# Reading a minibinder's interface with a BolA family protein

The target is a BolA family transcriptional regulator from Nitrospirota, possibly a single domain of the full protein.

Target sequence: MRVMITSDMLTDYIRRAIPDAKVSVTDRTGTMDHFSIRVVSDLFKGKNLLDRHRLIYNALDEPMKDGRIHALEIKAETTDGF

The binder is a 68-residue minibinder, starting from: QNYPPVDFEDPKNREKLDEYVSLVRRTEADPAERRELLESMRQNLMEEQKVDVSYEAFEKQIMRMAAQ

Computed backbone of the complex, before any changes:
């Protein structure tokens, strides 16, 4: 039995790793396995795109490995828009 | 910097390439974001492994591996 992942669960995973994160989640396909997420945090300051992606994927490692997330579109920004 | 050309068959480079491929497979991005991500990966590889590779050769290698 597969338990689907919700926006609140995604937010919880991310905030465990990035406590100040503001997270916006959209279910891109209506199937609850393809998500667009926007994460805003000052933790991203000074980090290039790869390092920002690593932080988010590391935070979501469990639901990625168990198949609750199939694909992501990621926007990782600082609070001043970078 | 005067790094030697990358050897994509070197095991230490392979491990890094496998991580990049995993990220590419799981990330949906428009072409501009995909290019920026790949450029970040290319810079990471060159800096950590002390190797030189063009964007075109790097992109070709990653996308070929991701399609396998």
């Amino acid at each position: 039995m597969r338990v689907m992942i919700t926006s609140d669960m995604l937010t919880d995973y991310i905030r465990r790793a990035i406590p100040d994160a503001k997270v916006s989640v959209t279910d891109r396909t209506g199937t609850m396995d393809h998500f667009s997420i926007r994460v805003v945090s000052d933790l991203f300051k000074g980090k290039n795109l790869l390092d920002r992606h690593r932080l988010i994927y590391n935070a979501l490692d469990e639901p990625m490995k168990d198949g609750r997330i199939h694909a992501l579109e990621i926007k990782a920004e600082t609070t001043d828009g970078f | 910097q005067n790094y030697p050309p990358v050897d994509f068959e070197d095991p230490k480079n392979r491990e890094k390439l496998d991580e990049y491929v995993s990220l590419v497979r799981r990330t949906e991005a428009d072409p501009a974001e995909r290019r920026e991500l790949l450029e970040s990966m290319r810079q990471n590889l060159m800096e950590e492994q002390k190797v030189d590779v063009s964007y075109e050769a790097f992109e070709k290698q990653i996308m070929r591996m991701a399609a396998q």

The target's site combines a helical surface, including L49, L50, H53, R54, Y57 and M64, with a strand running from A71 to K75 and a nearby loop residue, R28.

All structures and binding effects described here are computed predictions, not measurements. Each mutant is made from the best design so far, the incumbent, and its substitutions carry forward only if it ranks better.

## T27Q

Q: Binder loop residue T27 hydrogen-bonds to target Y57. What happens with glutamine?

A: The mutant is predicted to bind far worse. Q27 still bonds to target Y57 and also reaches the backbone of I74, so the contacts do not explain the drop.

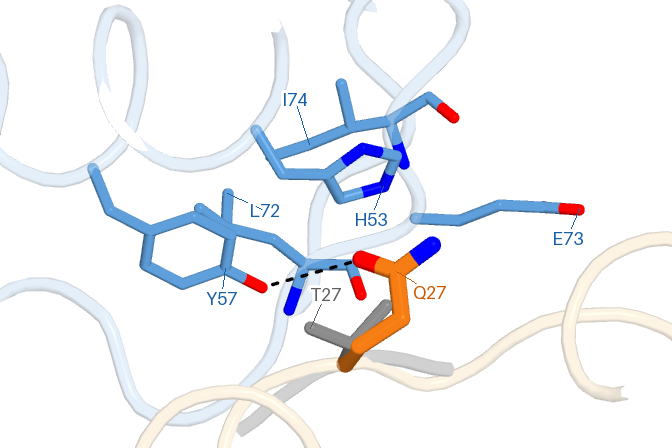
T27Q, with the old side chain in gray, the new in orange, and target residues including Y57 and I74 in blue. In every panel, a dashed line is a polar contact in that particular model; the text counts only contacts that most of the models share.

## T27I and L37G

Q: Binder T27 bonds to target Y57, while L37 in helix 2 rests against target L49 and H53. What if they become isoleucine and glycine?

A: This is expected to hurt badly, and no reliable bound arrangement emerges. Losing the hydroxyl, removing the leucine side chain or loosening the helix could each contribute.

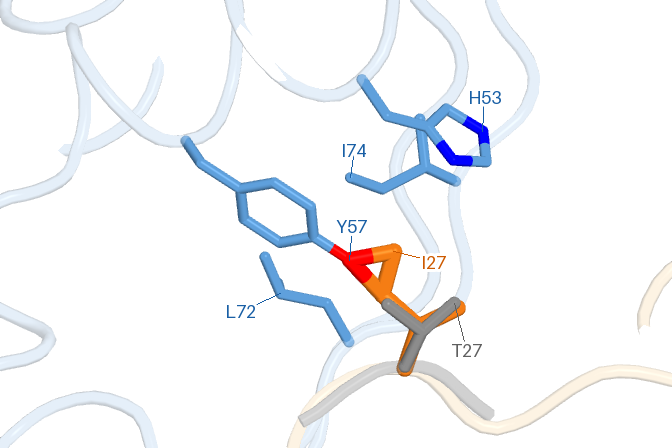
T27I beside target H53, Y57, L72 and I74.

## E28L

Q: Binder loop residue E28 forms a salt bridge with target R28, touches A71 and pairs backbones with L72. How does leucine compare?

A: The substitution is predicted to be harmless, and the incumbent stays. Leucine keeps the backbone hydrogen bond and lies against target R28, A71, L72 and E73. Broader packing may offset the lost salt bridge.

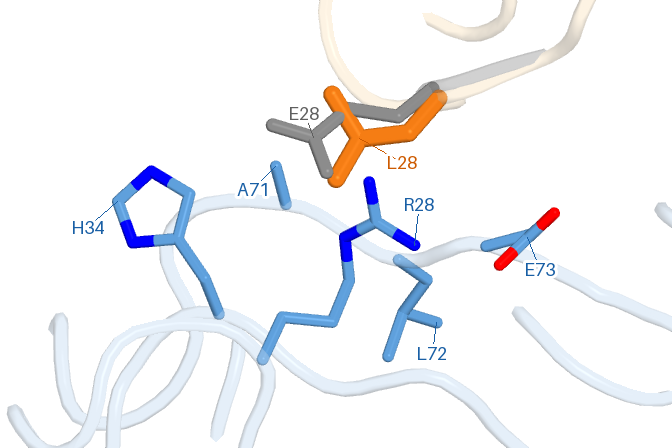
E28L with target R28, A71, L72 and E73.

## E28K

Q: What if binder E28, the partner of target R28, reverses its charge to become lysine?

A: Much worse binding is predicted. The salt bridge and backbone pairing disappear, and K28 only grazes target E73. Repulsion from target R28 probably displaces the loop.

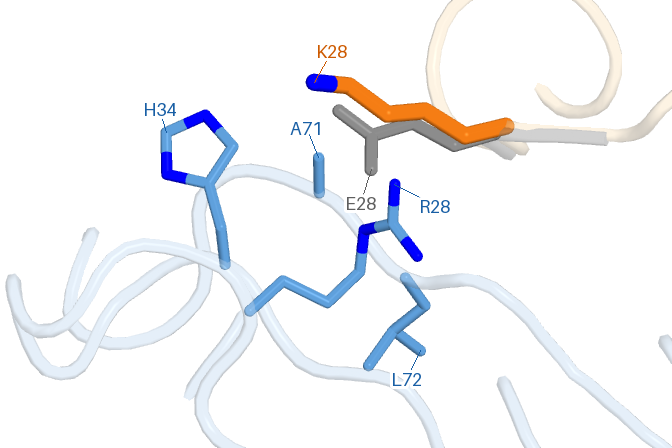
E28K near target R28, H34, A71 and L72.

## N44D

Q: In binder helix 2, N44 touches target L50 and hydrogen-bonds to R54. What does aspartate do?

A: It is expected to help, and this mutant becomes the incumbent. D44 stays against target L50 and forms a salt bridge with R54. The likely advantage is a complementary charge with almost no change in shape.

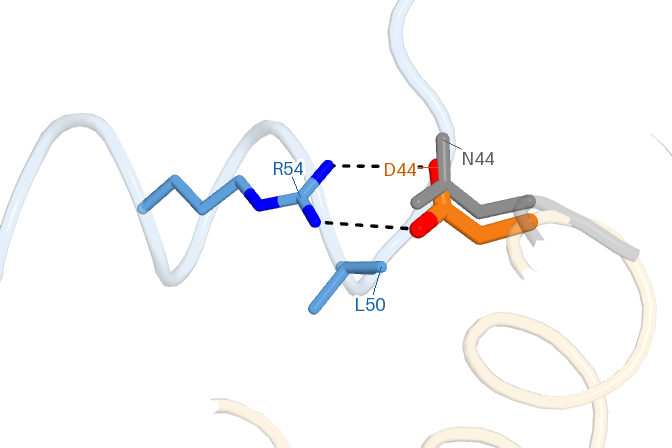
N44D beside target L50 and R54.

## L23I

Q: L23, in binder helix 1, leans on target Y57. Does switching to its isomer matter?

A: The mutant is predicted to bind better, so I23 joins D44 in the incumbent. Its partner is still target Y57. Isoleucine may fit the ring more snugly, though the contacts show no difference.

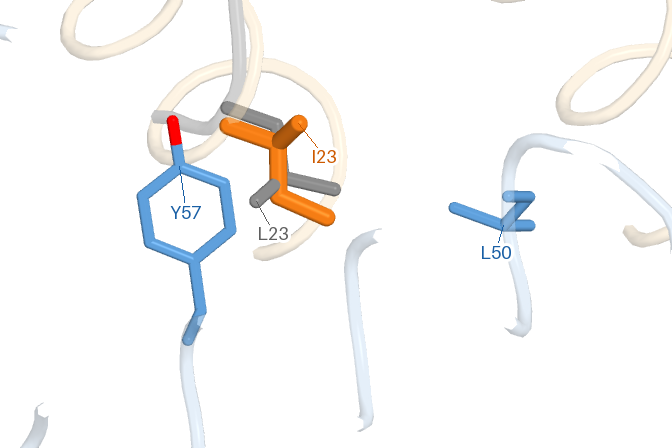
L23I with target L50 and Y57.

## E28D

Q: Binder E28 reaches target R28, A71 and L72. What if it keeps its charge but shortens to aspartate?

A: Shortening is expected to hurt. The salt bridge and backbone bond survive, but D28 leaves target A71 and touches E73. Lost packing or the approach to another acid may be responsible.

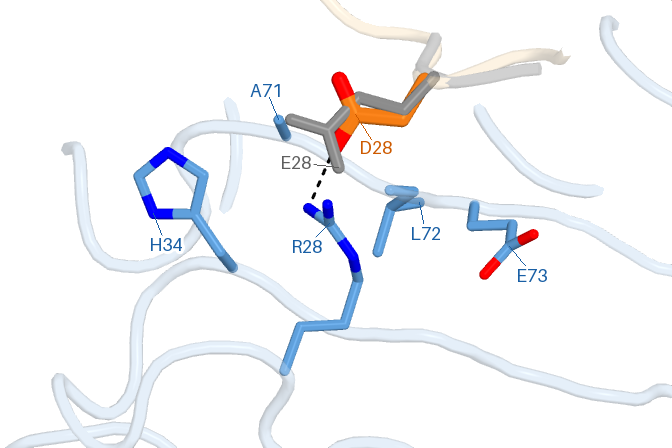
E28D among target R28, A71, L72 and E73.

## E33D

Q: E33, in binder helix 2, forms a salt bridge with target K75. How does the same shortening fare here?

A: It is predicted to be harmless, leaving the incumbent in place. D33 keeps the bridge, although it sits near the like charge of target E73.

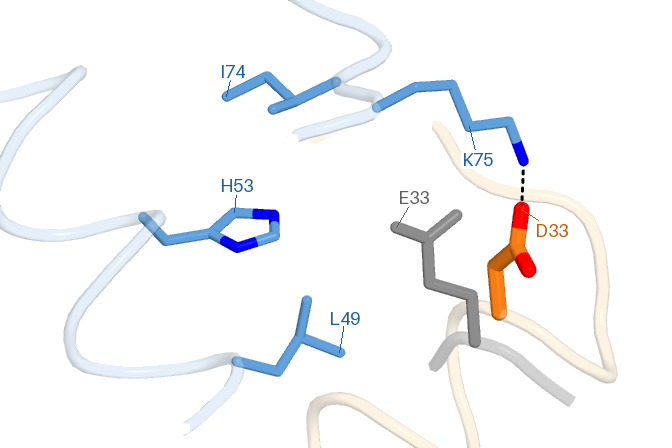
E33D near target L49, H53, I74 and K75.

## E33M and S40A

Q: Binder E33 pairs with target K75, and S40, further along helix 2, touches target L50. What about methionine and alanine?

A: Little change in binding is expected, and neither is kept. M33 meets target L49, A40 brushes target N48 and L50, and binder L37 gains contact with L50. New packing might balance the losses, or the original contacts may matter little.

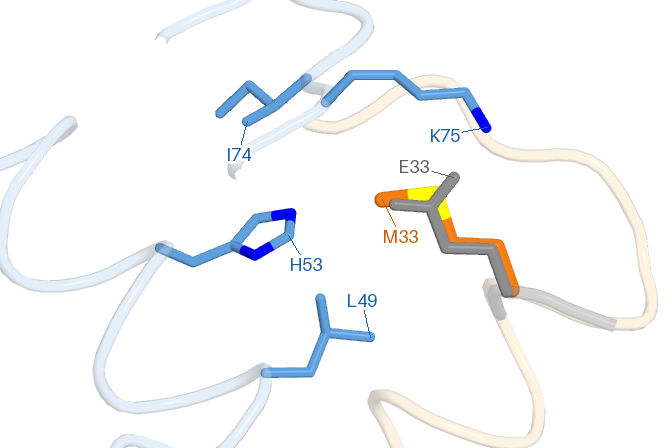
E33M with target L49, H53, I74 and K75.

## E33A

Q: What if binder E33 is trimmed to alanine, which cannot pair with target K75?

A: This too is predicted to be harmless, and the incumbent stands. A33 has no lasting target contact, while binder Y20 and S40 make new contacts with target L50. The salt bridge appears dispensable.

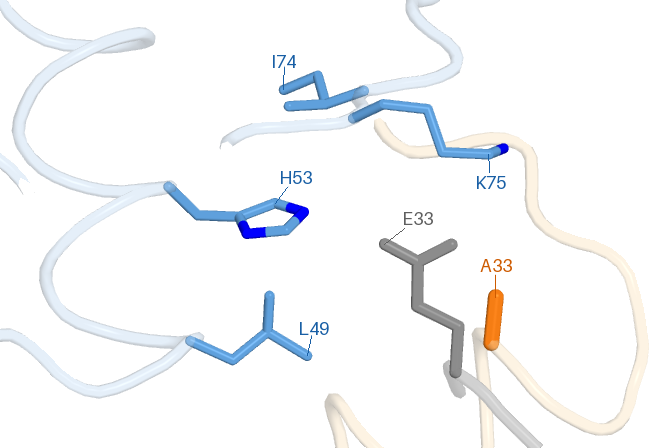
E33A alongside target L49, H53, I74 and K75.

## Y20S

Q: Y20, in binder helix 1, only skims target L50 and R54. What does serine change?

A: The mutant is predicted to bind worse. S20 makes no stable contact, and binder R26 loses its backbone hydrogen bond to target Y57. The tyrosine may help position the helix despite making little contact itself.

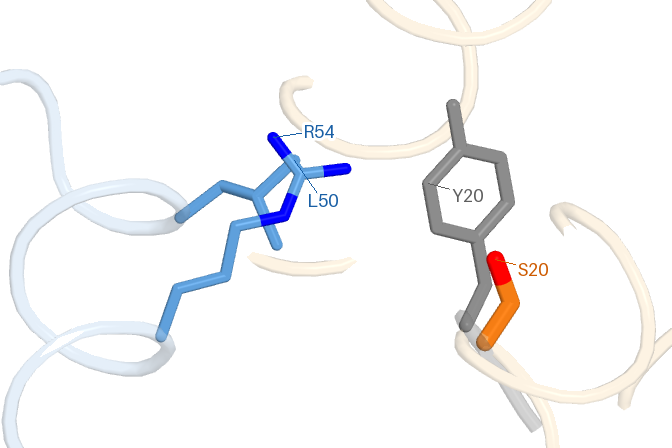
Y20S near target L50 and R54.

## R26M and E28N

Q: R26, ending binder helix 1, lies against target Y57 and M64, while binder E28 bridges to target R28. How do methionine and asparagine fare?

A: Together they are predicted to be very harmful. Both keep backbone bonds to target L72, and M26 adds contacts with target I69 and H70. However, the backbone bond to target Y57 goes, as do position 28's salt bridge and packing. Either substitution could be responsible.

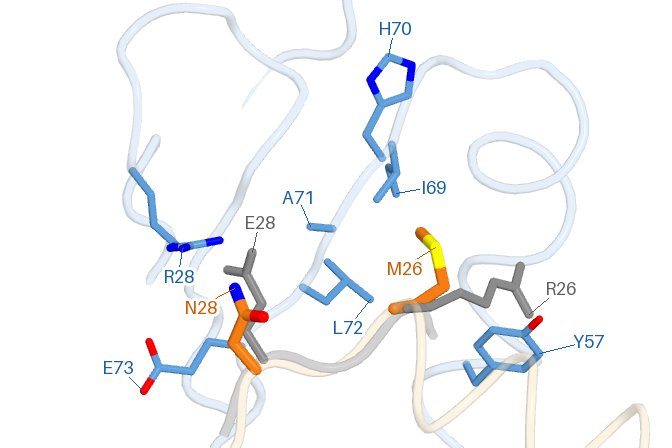
R26M and E28N with target R28, Y57, I69, H70 and L72.

## K16M and E19L

Q: In binder helix 1, K16 sits near the like charge of target R54, and E19 forms a salt bridge with it. What if both turn hydrophobic?

A: The pair is expected to hurt greatly. The binder docks differently, with both new residues on target L50 and L19 also on target Y57. Losing the salt bridge may free it to shift, though neither substitution is tested alone.

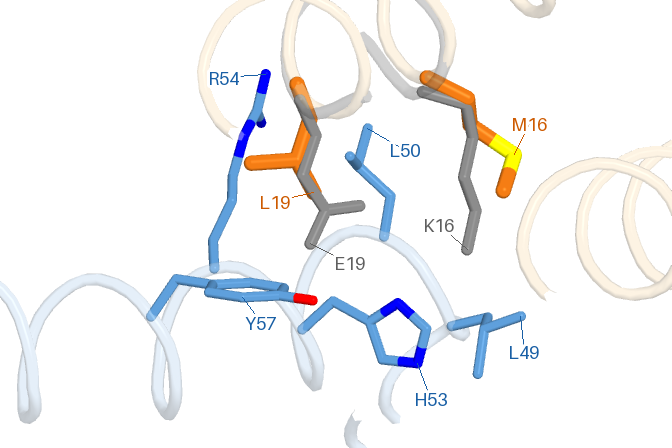
K16M and E19L near target L50, R54 and Y57, with the old binder laid onto the new pose.

## D44F

Q: Binder D44 touches target L50 and pairs with R54. What does an aromatic ring do here?

A: Phenylalanine is predicted to make binding far worse. It touches both residues without a salt bridge, and binder I23 and R26 lose their packing against target Y57. Its bulk may lever helix 1 out of position.

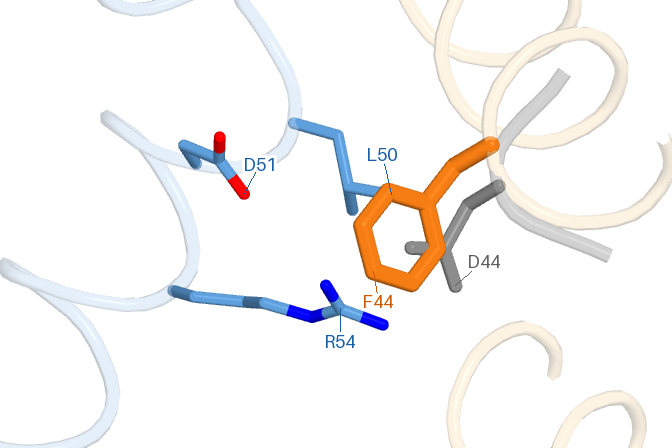
D44F beside target L50, D51 and R54.

## K16L and E28I

Q: Binder K16 lies near target R54, and binder E28 pairs with target R28. What happens with leucine and isoleucine?

A: The combination is predicted to be helpful and becomes the incumbent. L16 only grazes target R54, while I28 covers target R28, A71, L72 and E73 and keeps the backbone bond. Reduced repulsion, improved packing or both could explain the gain.

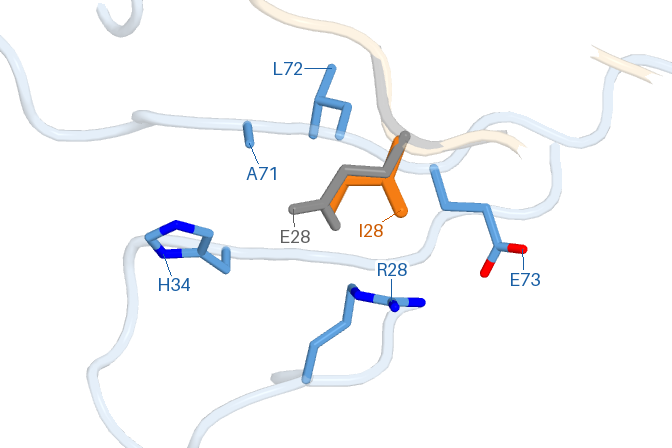
E28I with target R28, A71, L72 and E73.

## R26I and M41W

Q: Binder R26 contacts target Y57, M64 and L72, and M41 in helix 2 rests on target L50. What about isoleucine and tryptophan?

A: This mutant is predicted to bind far worse, and it cannot be placed on the target with confidence. Branching at position 26 or crowding at 41 is a plausible cause, but the two cannot be separated.

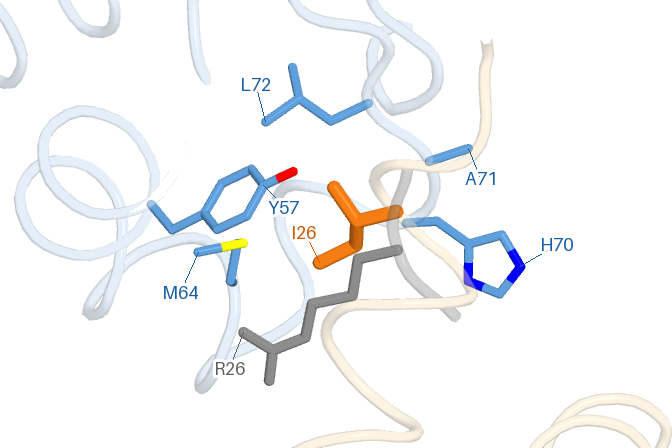
R26I near target Y57, M64, H70, A71 and L72.

## The final design: K16L, L23I, E28I and N44D

The best design overall is: QNYPPVDFEDPKNRELLDEYVSIVRRTIADPAERRELLESMRQDLMEEQKVDVSYEAFEKQIMRMAAQ

It is predicted to bind far better than the start, with a confidently modelled interface.

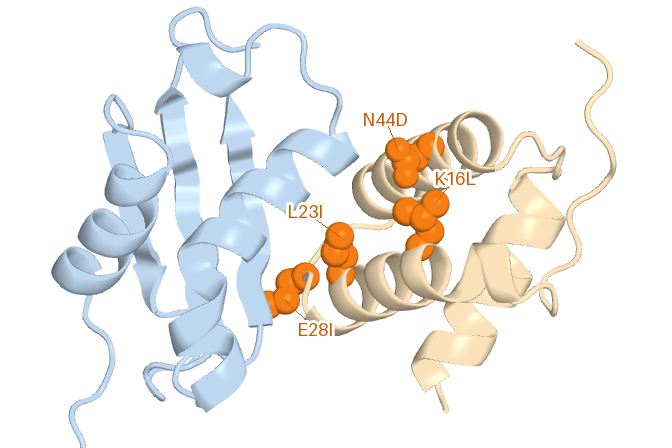
The final complex, with the target in pale blue, the binder in pale orange, and side chains that differ from the start as orange spheres.

## What this target wants from a binder

Around target R54, the predictions favor acids: aspartate at binder position 44 and probably glutamate at 19. A neutral residue at 16 may suit better than lysine.

Around target Y57, they favor binder I23, R26 and T27, with Y20 as likely support, although R26 is changed only in double mutants. Binder L37 and M41 supply hydrophobic cover for target L49 and L50.

Along the target strand, the favored designs pair binder positions 26 and 28 with the backbone of target L72. Position 28 accepts glutamate, leucine or, alongside K16L, isoleucine, all of which reach target A71. Binder position 33 is permissive.

The predictions argue against lysine or aspartate at binder position 28, glutamine at 27, serine at 20 and a bulky ring at 44.